Target: DUF3224 domain-containing protein from Actinophytocola sp.

Target sequence: MSTKLVASGTFEIGEWDEEVFDDGAGARLGRTRLTKTFAGDLEATSVVHMLAVSVPVDGDLQGVAYVAVERVTGTLGGRTGGFVLTHVAGEAHGMKVAVVPGSGTGDLRGITGECTLVRHANGSHTYAFDYAY

Starting binder, a 68-residue minibinder: GPRRLTPEEREELAERFEREAAELYAKAKEEGKKRAFFYYNQASEAIYRGRYATALHWIRKFKEVASQ

Modelled complex:
Amino acid sequence: MSTKLVASGTFEIGEWDEEVFDDGAGARLGRTRLTKTFAGDLEATSVVHMLAVSVPVDGDLQGVAYVAVERVTGTLGGRTGGFVLTHVAGEAHGMKVAVVPGSGTGDLRGITGECTLVRHANGSHTYAFDYAY
Amino acid sequence: GPRRLTPEEREELAERFEREAAELYAKAKEEGKKRAFFYYNQASEAIYRGRYATALHWIRKFKEVASQ
């Protein structure tokens, strides 16, 4: 039985570098590199590489699905190191953000877990991270 | 063109949605939370951008999934 740990806080999106690579029939496909700064129980920065799909929703082009990898570097609960998250999000899958087992470095080696990322209507972002070693 | 929310309308819709969502999400089964959560984030984005019809589209889907 592993010890379950929790972390929560906020994050801000920094850089956002989007490139549309397929704007053909029915959907727009893009790749985005973006950065985050995390505050709270996770004090870290990250770089996200995302592939996203946008479709018309009631006349507005909306991002409705994405996959991503995210390298996080910083301090979590007093342990310093890094780890990688995968993201899968869309109507078919829901939203899943999880640590890649084996990706932990430094004092974070052995980390596993799942993360919930919340986008609030006022534009702010929060996270809740359930993790273990 | 699509109707846009005024700042006041955006705030009212955001507050109502946040309150209703918190109640439904707390009762949602763990398996359903991932899909409900996706719809929540889509709705919040649409509200933030003031896109009324789009927001209602995602709010409806959220409520459908979160009440199962």
């Amino acid at each position: 039985m592993s010890t379950k740990l929790v972390a929560s806080g906020t994050f801000e999106i920094g850089e956002w570098d989007e490139e549309v690579f397929d704007d053909g029939a029915g959907a727009r496909l893009g790749r985005t590199r973006l950065t985050k700064t995390f505050a709270g129980d996770l004090e870290a920065t990250s770089v996200v590489h995302m592939l996203a799909v946008s479709v018309p929703v009631d006349g507005d082009l909306q991002g409705v699905a994405y996959v991503a990898v995210e390298r996080v570097t910083g301090t979590l609960g007093g342990r310093t190191g890094g780890f990688v998250l995968t993201h899968v999000a869309g109507e078919a899958h829901g939203m899943k953000v999880a640590v890649v087992p084996g990706s932990g470095t430094g004092d974070l080696r052995g980390i596993t877990g799942e993360c919930t990322l919340v986008r609030h209507a006022n534009g702010s972002h929060t996270y809740a991270f359930d993790y273990a070693y | 063109g699509p109707r846009r929310l005024t700042p006041e309308e955006r705030e009212e819709l955001a507050e109502r949605f946040e309150r209703e969502a918190a109640e439904l999400y707390a009762k949602a089964k763990e398996e359903g939370k991932k899909r409900a959560f996706f719809y929540y984030n889509q709705a919040s984005e649409a509200i933030y951008r003031g896109r009324y019809a789009t927001a209602l589209h995602w709010i409806r889907k959220f409520k459908e999934v979160a009440s199962q």

All structures and binding outcomes here were predicted by computer, not measured.

## Step 1

The binder edits p.Lys34Leu + p.Phe38Arg + p.Arg51Lys gave a far poorer predicted binder, and the starting sequence remained the working design. In that design, helix 2 residue Lys34 made a backbone hydrogen bond with target Met95, its neighbour Phe38 lay against target Val64 and Ala89–Glu91, and loop residue Arg51 touched target Asp60. The variant could not be placed reliably. Putting a charge into the Phe38 patch may have hurt, but no edit was isolated.

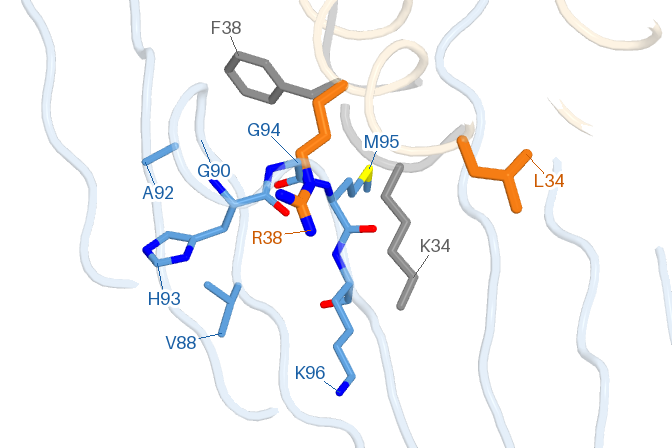
Edits p.Phe38Arg + p.Lys34Leu, overlaid on the earlier pose near target Gly90 and Ala92–Lys96, with old side chains gray, new ones orange and target residues blue. These views use one predicted model apiece and draw its polar contacts as dashes; some don't hold up in repeat predictions, and the text doesn't count them.

## Step 2

With p.Arg35Asp the modelled interface improved, and the edit was kept. Arg35, in helix 2, had hydrogen-bonded to the backbone of target Ala92 and rested on Gly94, whereas aspartate only grazed the target. Binder Lys34 gained a salt bridge to target Glu114, and binder Ser44 a hydrogen bond to the target's Ala121 backbone. The shorter side chain may have let the helix settle differently.

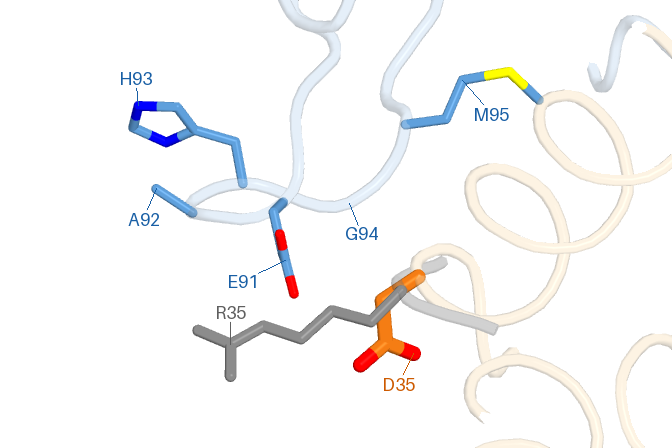
Edit p.Arg35Asp beside target Glu91–Met95.

## Step 3

The edit p.Gln42Phe was predicted to be very harmful and was dropped. Gln42, in helix 2, had hydrogen-bonded to the backbone of target Gly63. The ring packed against target Gly63 and Val64 but could not make that bond, and binder Asn41 lost its packing on target Val118 and Arg119. This site appeared to need a polar partner more than bulk.

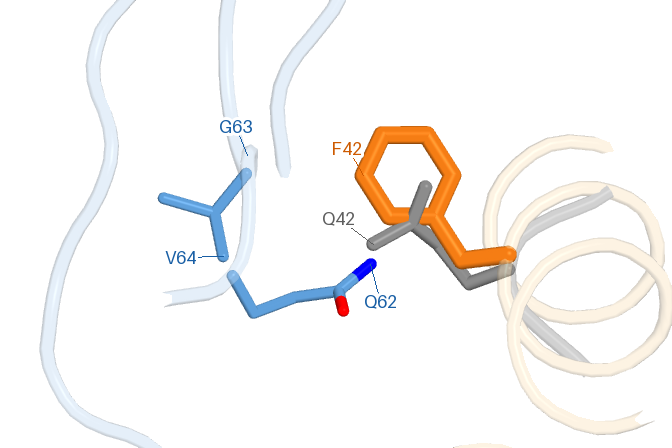
Edit p.Gln42Phe beside target Gln62, Gly63 and Val64.

## Step 4

A better predicted binder came from p.Lys34Arg, which joined the working design. Lysine had formed a salt bridge with target Glu114. Arginine kept it, added another with target Asp130 and hydrogen-bonded to target Thr116, probably because its broad guanidinium group can serve several partners at once.

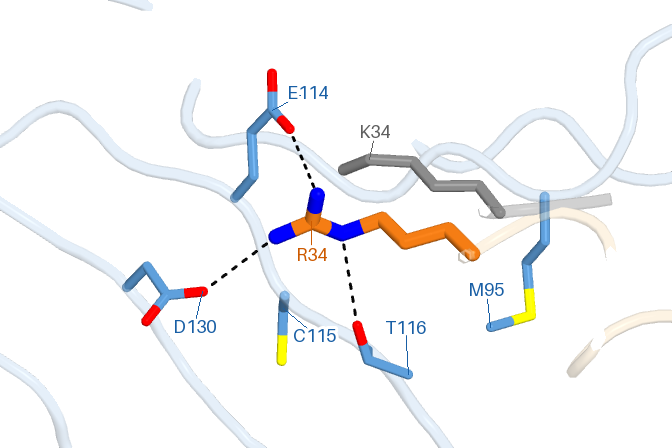
Edit p.Lys34Arg beside target Glu114, Thr116 and Asp130.

## Step 5

The modelled interface deteriorated with p.Trp58Tyr, so tryptophan stayed. From helix 3, it hydrogen-bonded to target Gln62 and packed against Gln62, Val64 and Glu91. The smaller tyrosine scarcely reached the target. Binder Arg51 picked up a hydrogen bond to target Gln62, apparently too little compensation in this pose.

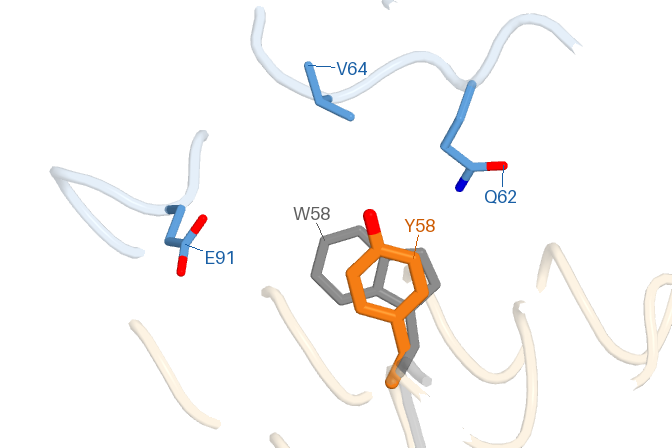
Edit p.Trp58Tyr beside target Gln62, Val64 and Glu91.

## Step 6

Predicted binding was essentially unchanged by p.Tyr40Arg, which was not adopted. Both side chains leaned from helix 2 onto target Val118, suggesting that arginine's aliphatic stem could stand in for the ring. Binder Glu18 gained a hydrogen bond to target His120, while binder Arg34 lost its links to target Thr116 and Asp130.

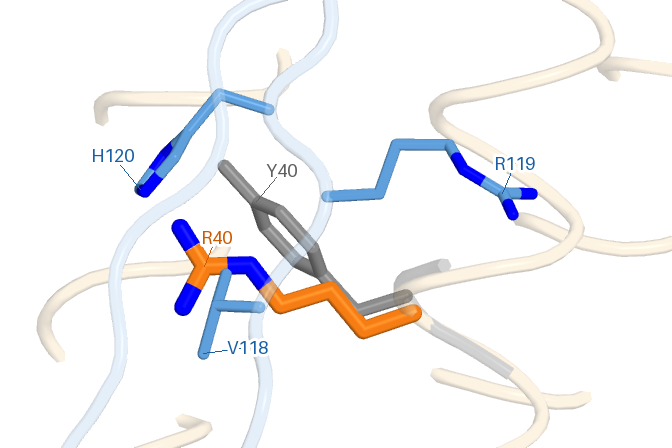
Edit p.Tyr40Arg beside target Val118–His120.

## Step 7

The reversion p.Asp35Arg gave a poorer predicted binder, and aspartate was retained. Aspartate had simply rested on target Gly94. Arginine also reached target His93 and hydrogen-bonded to the Glu91 backbone, but binder Arg34 lost its bond to target Thr116 and sat near the like-charged target Lys96. As in step 2, the long residue seemed to make contacts at its neighbour's expense.

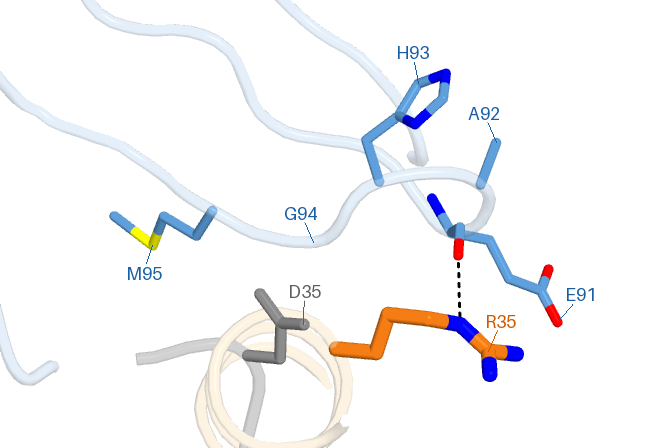
Edit p.Asp35Arg beside target Glu91, His93 and Gly94.

## Step 8

Together, p.Glu18Asp + p.Phe37Val + p.Tyr40Arg were predicted to be helpful, and all were carried forward. In helix 1, Glu18 had only brushed the target, whereas Asp18 packed on target His120 and Ala121 and hydrogen-bonded to the backbone of Ala121 and Asn122. In helix 2, valine traded the ring's contact with target Val118 for Met95, keeping Thr116, and Arg40 still lay on target Val118. The shorter carboxylate looked well suited to that turn of the target, though the gain could not be assigned to one edit.

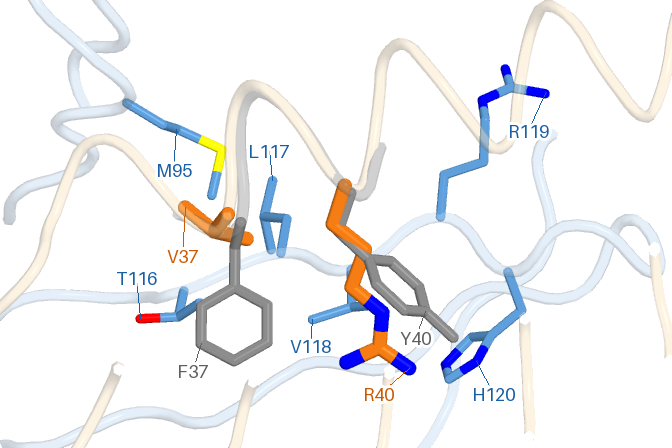
Edits p.Phe37Val + p.Tyr40Arg beside target Met95, Thr116 and Val118.

## Step 9

Applied to the new working design, p.Trp58Tyr improved the modelled interface and was kept. Tryptophan's only contact had by then been a hydrogen bond to target Gln62. Tyrosine packed against that residue, and binder Arg51 hydrogen-bonded to it. Binder Arg34 also regained its backbone bond to target Met95 and its salt bridge to Glu114. Unlike in step 5, the larger ring had little packing to lose, which may explain the opposite outcome.

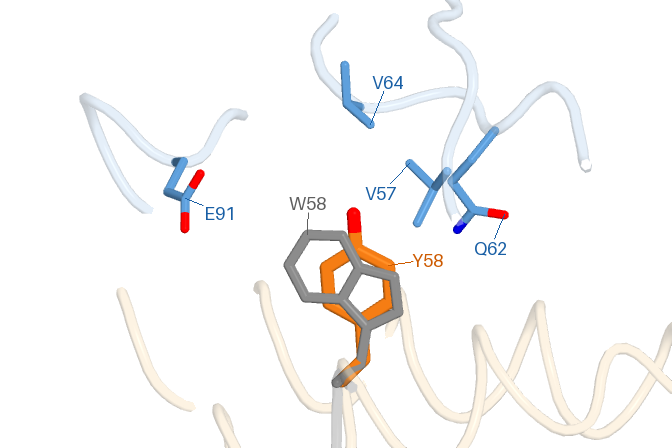
Edit p.Trp58Tyr beside target Val57, Gln62 and Val64.

## Step 10

The combination p.Asp18Asn + p.Phe38Tyr + p.Arg40Phe made a much poorer predicted binder and was discarded. Asn18 held none of aspartate's contacts with target His120–Asn122. Tyr38 added a hydrogen bond to the target's Val64 backbone but lost Ala89, and Phe40 lay on target Val118 as arginine had. Losing the charged anchor at binder position 18 was a plausible cause, but was not tested separately here.

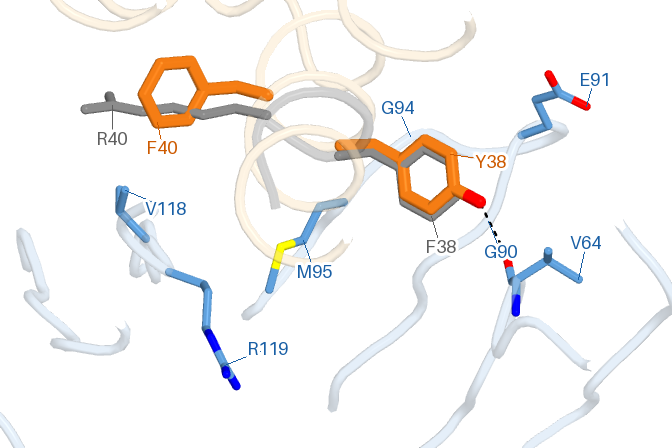
Edits p.Phe38Tyr + p.Arg40Phe beside target Val64, Gly90, Glu91 and Val118.

## Step 11

The edit p.Tyr48Asn was predicted to be harmless, without improving on the working design, and was set aside. Tyrosine, late in helix 2, had covered target Arg119, Asn122 and Gly123. Asparagine replaced this packing with a hydrogen bond to target Arg119, apparently an even trade.

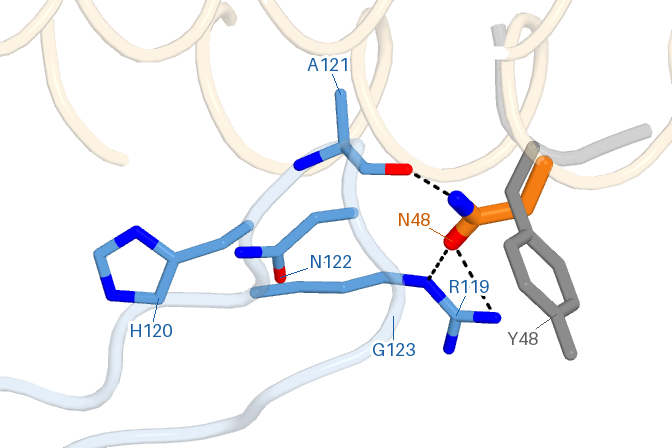
Edit p.Tyr48Asn beside target Arg119, Asn122 and Gly123.

## Step 12

Under p.Arg40Phe + p.Tyr48Phe + p.Thr54Ala the modelled interface deteriorated sharply, and none was retained. Phe40 stayed on target Val118, and Phe48 kept tyrosine's contacts while adding target Ala121. In helix 3, Ala54 lost threonine's packing on target Val57. The unedited binder Asp18 lost contacts with target His120 and Ala121, and binder Arg49 approached the like-charged target Arg119. These indirect changes may have mattered more than the local ones. Phe40 had also appeared in step 10, but was never tested alone.

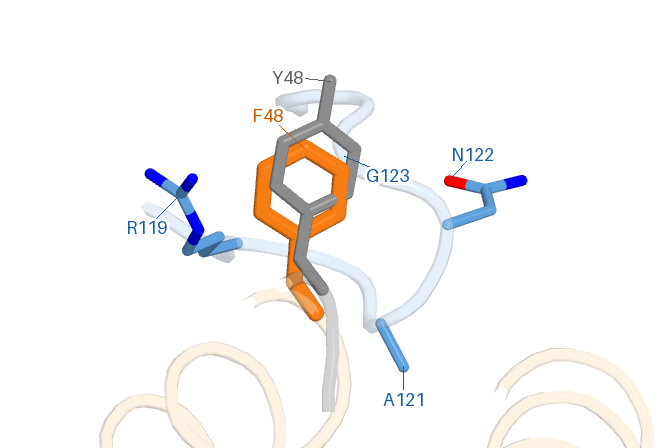
Edit p.Tyr48Phe beside target Arg119 and Ala121–Gly123.

## Step 13

The edit p.Tyr58Glu was predicted to be harmful, so tyrosine stayed. Glutamate made no lasting contact where the ring had lain on target Gln62, and binder Arg34 lost its backbone bond to target Met95. A flexible acid was probably a poor substitute for a flat packing surface.

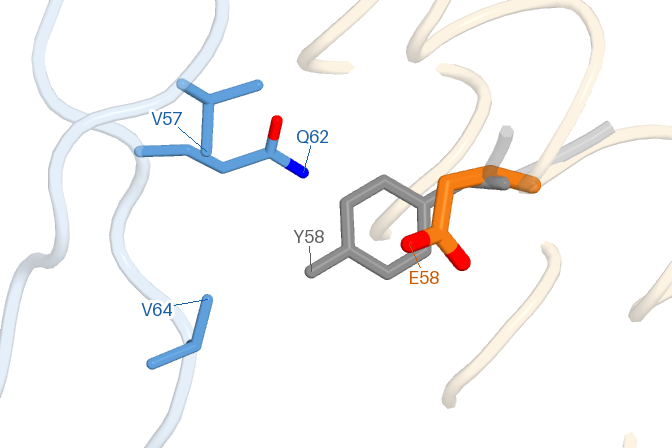
Edit p.Tyr58Glu beside target Val57, Gln62 and Val64.

## Step 14

A far poorer predicted binder resulted from p.Asp18Ala, which was rejected. Alanine lost both the packing and the backbone hydrogen bonds at target His120–Asn122, and binder Ser44 lost its bond to target Ala121. This single edit showed how much the working design depended on Asp18, presumably through its carboxylate accepting hydrogen bonds from the turn.

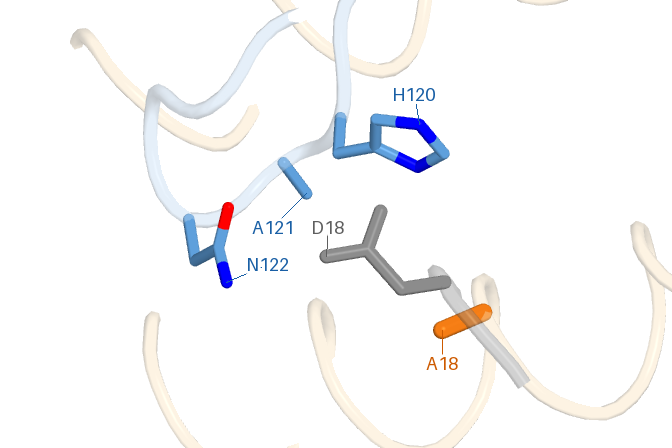
Edit p.Asp18Ala beside target His120, Ala121 and Asn122.

## Step 15

The modelled interface deteriorated with p.Asp18Gln + p.Asp35Arg + p.Arg40Tyr, leaving the working design as it was. Gln18 touched target His120 but made none of aspartate's backbone bonds. Arg35 again bonded to the target's Glu91 backbone, and Tyr40 added a hydrogen bond to target His120 while staying on Val118. The result agreed with steps 7 and 14, although the edits' shares could not be separated.

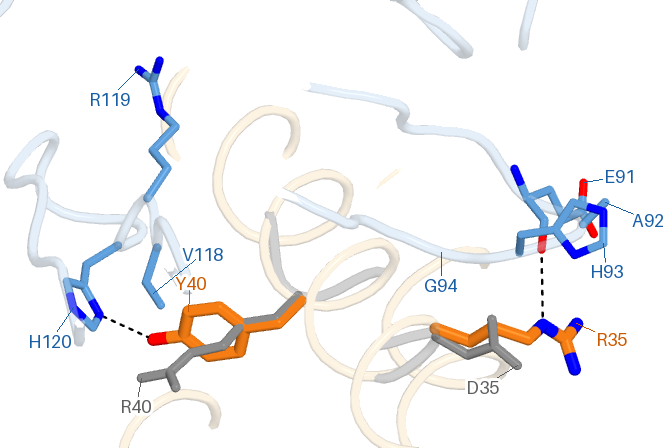
Edits p.Arg40Tyr + p.Asp35Arg beside target Glu91, His93, Gly94, Val118 and His120.

## Step 16

With p.Ser44Gly, predicted binding held level, and serine was retained. From the middle of helix 2, serine packed along target Arg119–Ala121 and hydrogen-bonded to that backbone, while glycine barely made contact. Binder Thr54 gained a hydrogen bond to target Asp60, but the contacts did not really explain why the loss cost so little.

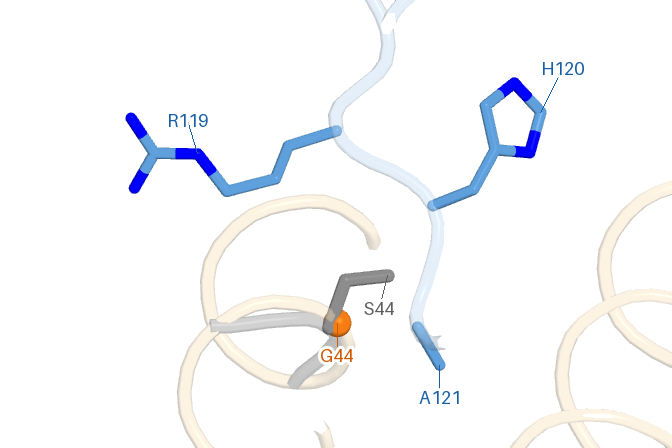
Edit p.Ser44Gly beside target Arg119, His120 and Ala121.

## Step 17

The set p.Asn41Glu + p.Tyr48His + p.His57Ser yielded a poorer predicted binder and was dropped. Asn41 had hydrogen-bonded to the backbone of target Leu117 and Arg119, whereas glutamate only touched target Met95. His48 mostly lost tyrosine's packing, and neither residue at binder position 57 held a steady contact. Since position 48 had tolerated asparagine, Glu41 was the likelier cause: unlike an amide, a carboxylate cannot both donate and accept hydrogen bonds along a strand edge.

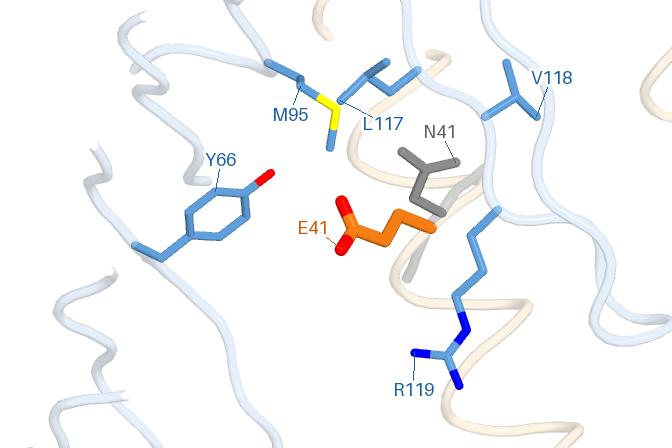
Edit p.Asn41Glu beside target Met95 and Leu117–Arg119.

## Step 18

The edit p.Phe38Glu was predicted to be harmful and was not kept. Glutamate still touched target Ala89, Gly90 and Gly94 but lost Val64 and Glu91, and binder Arg34 came away from target Met95. An acid probably suited neither this largely nonpolar patch nor the nearby target Glu91.

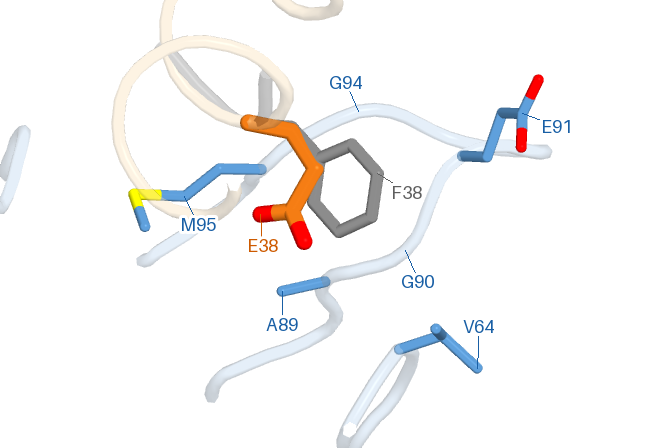
Edit p.Phe38Glu beside target Val64, Ala89–Glu91 and Gly94.

## The final design and what the target favored

The best design was the working design from step 9, carrying p.Glu18Asp + p.Lys34Arg + p.Arg35Asp + p.Phe37Val + p.Tyr40Arg + p.Trp58Tyr. It was a far better predicted binder than the start, with a confidently modelled interface.

Final sequence: GPRRLTPEEREELAERFDREAAELYAKAKEEGKRDAVFYRNQASEAIYRGRYATALHYIRKFKEVASQ

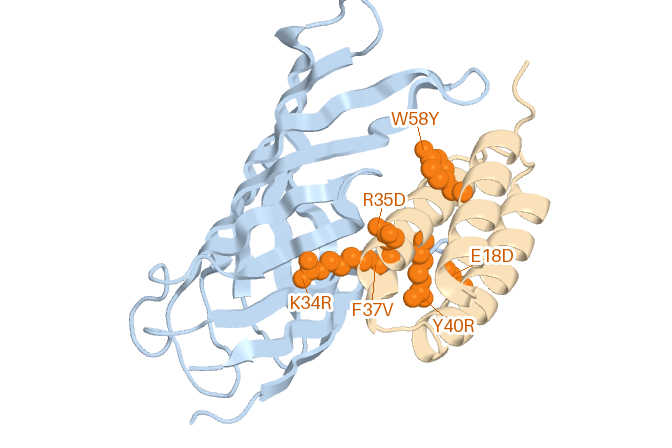
The final complex, with the target pale blue, the binder pale orange and side chains that differ from the start as orange spheres.

The predictions favored short or amide-bearing polar side chains that hydrogen-bond to the target's exposed backbone. These were binder Asp18 at target Ala121 and Asn122, binder Gln42 at target Gly63 and, less directly tested, binder Asn41 at target Leu117 and Arg119. They also favored binder Phe38 over the target's Val64 and Ala89–Glu91 patch, and binder Arg34 toward target Glu114, with a short Asp35 beside it. Binder position 58 suited an aromatic ring against target Gln62, with tyrosine preferred only once tryptophan had lost its wider packing.

Binder positions 40, 44 and 48 each tolerated a substitution, though phenylalanine at 40 appeared only in much poorer predicted binders. The predictions argued against removing the binder's Asp18 carboxylate, putting a ring at 42, placing an acid at 38 or 58, and restoring arginine at 35, even though that arginine made more contacts of its own.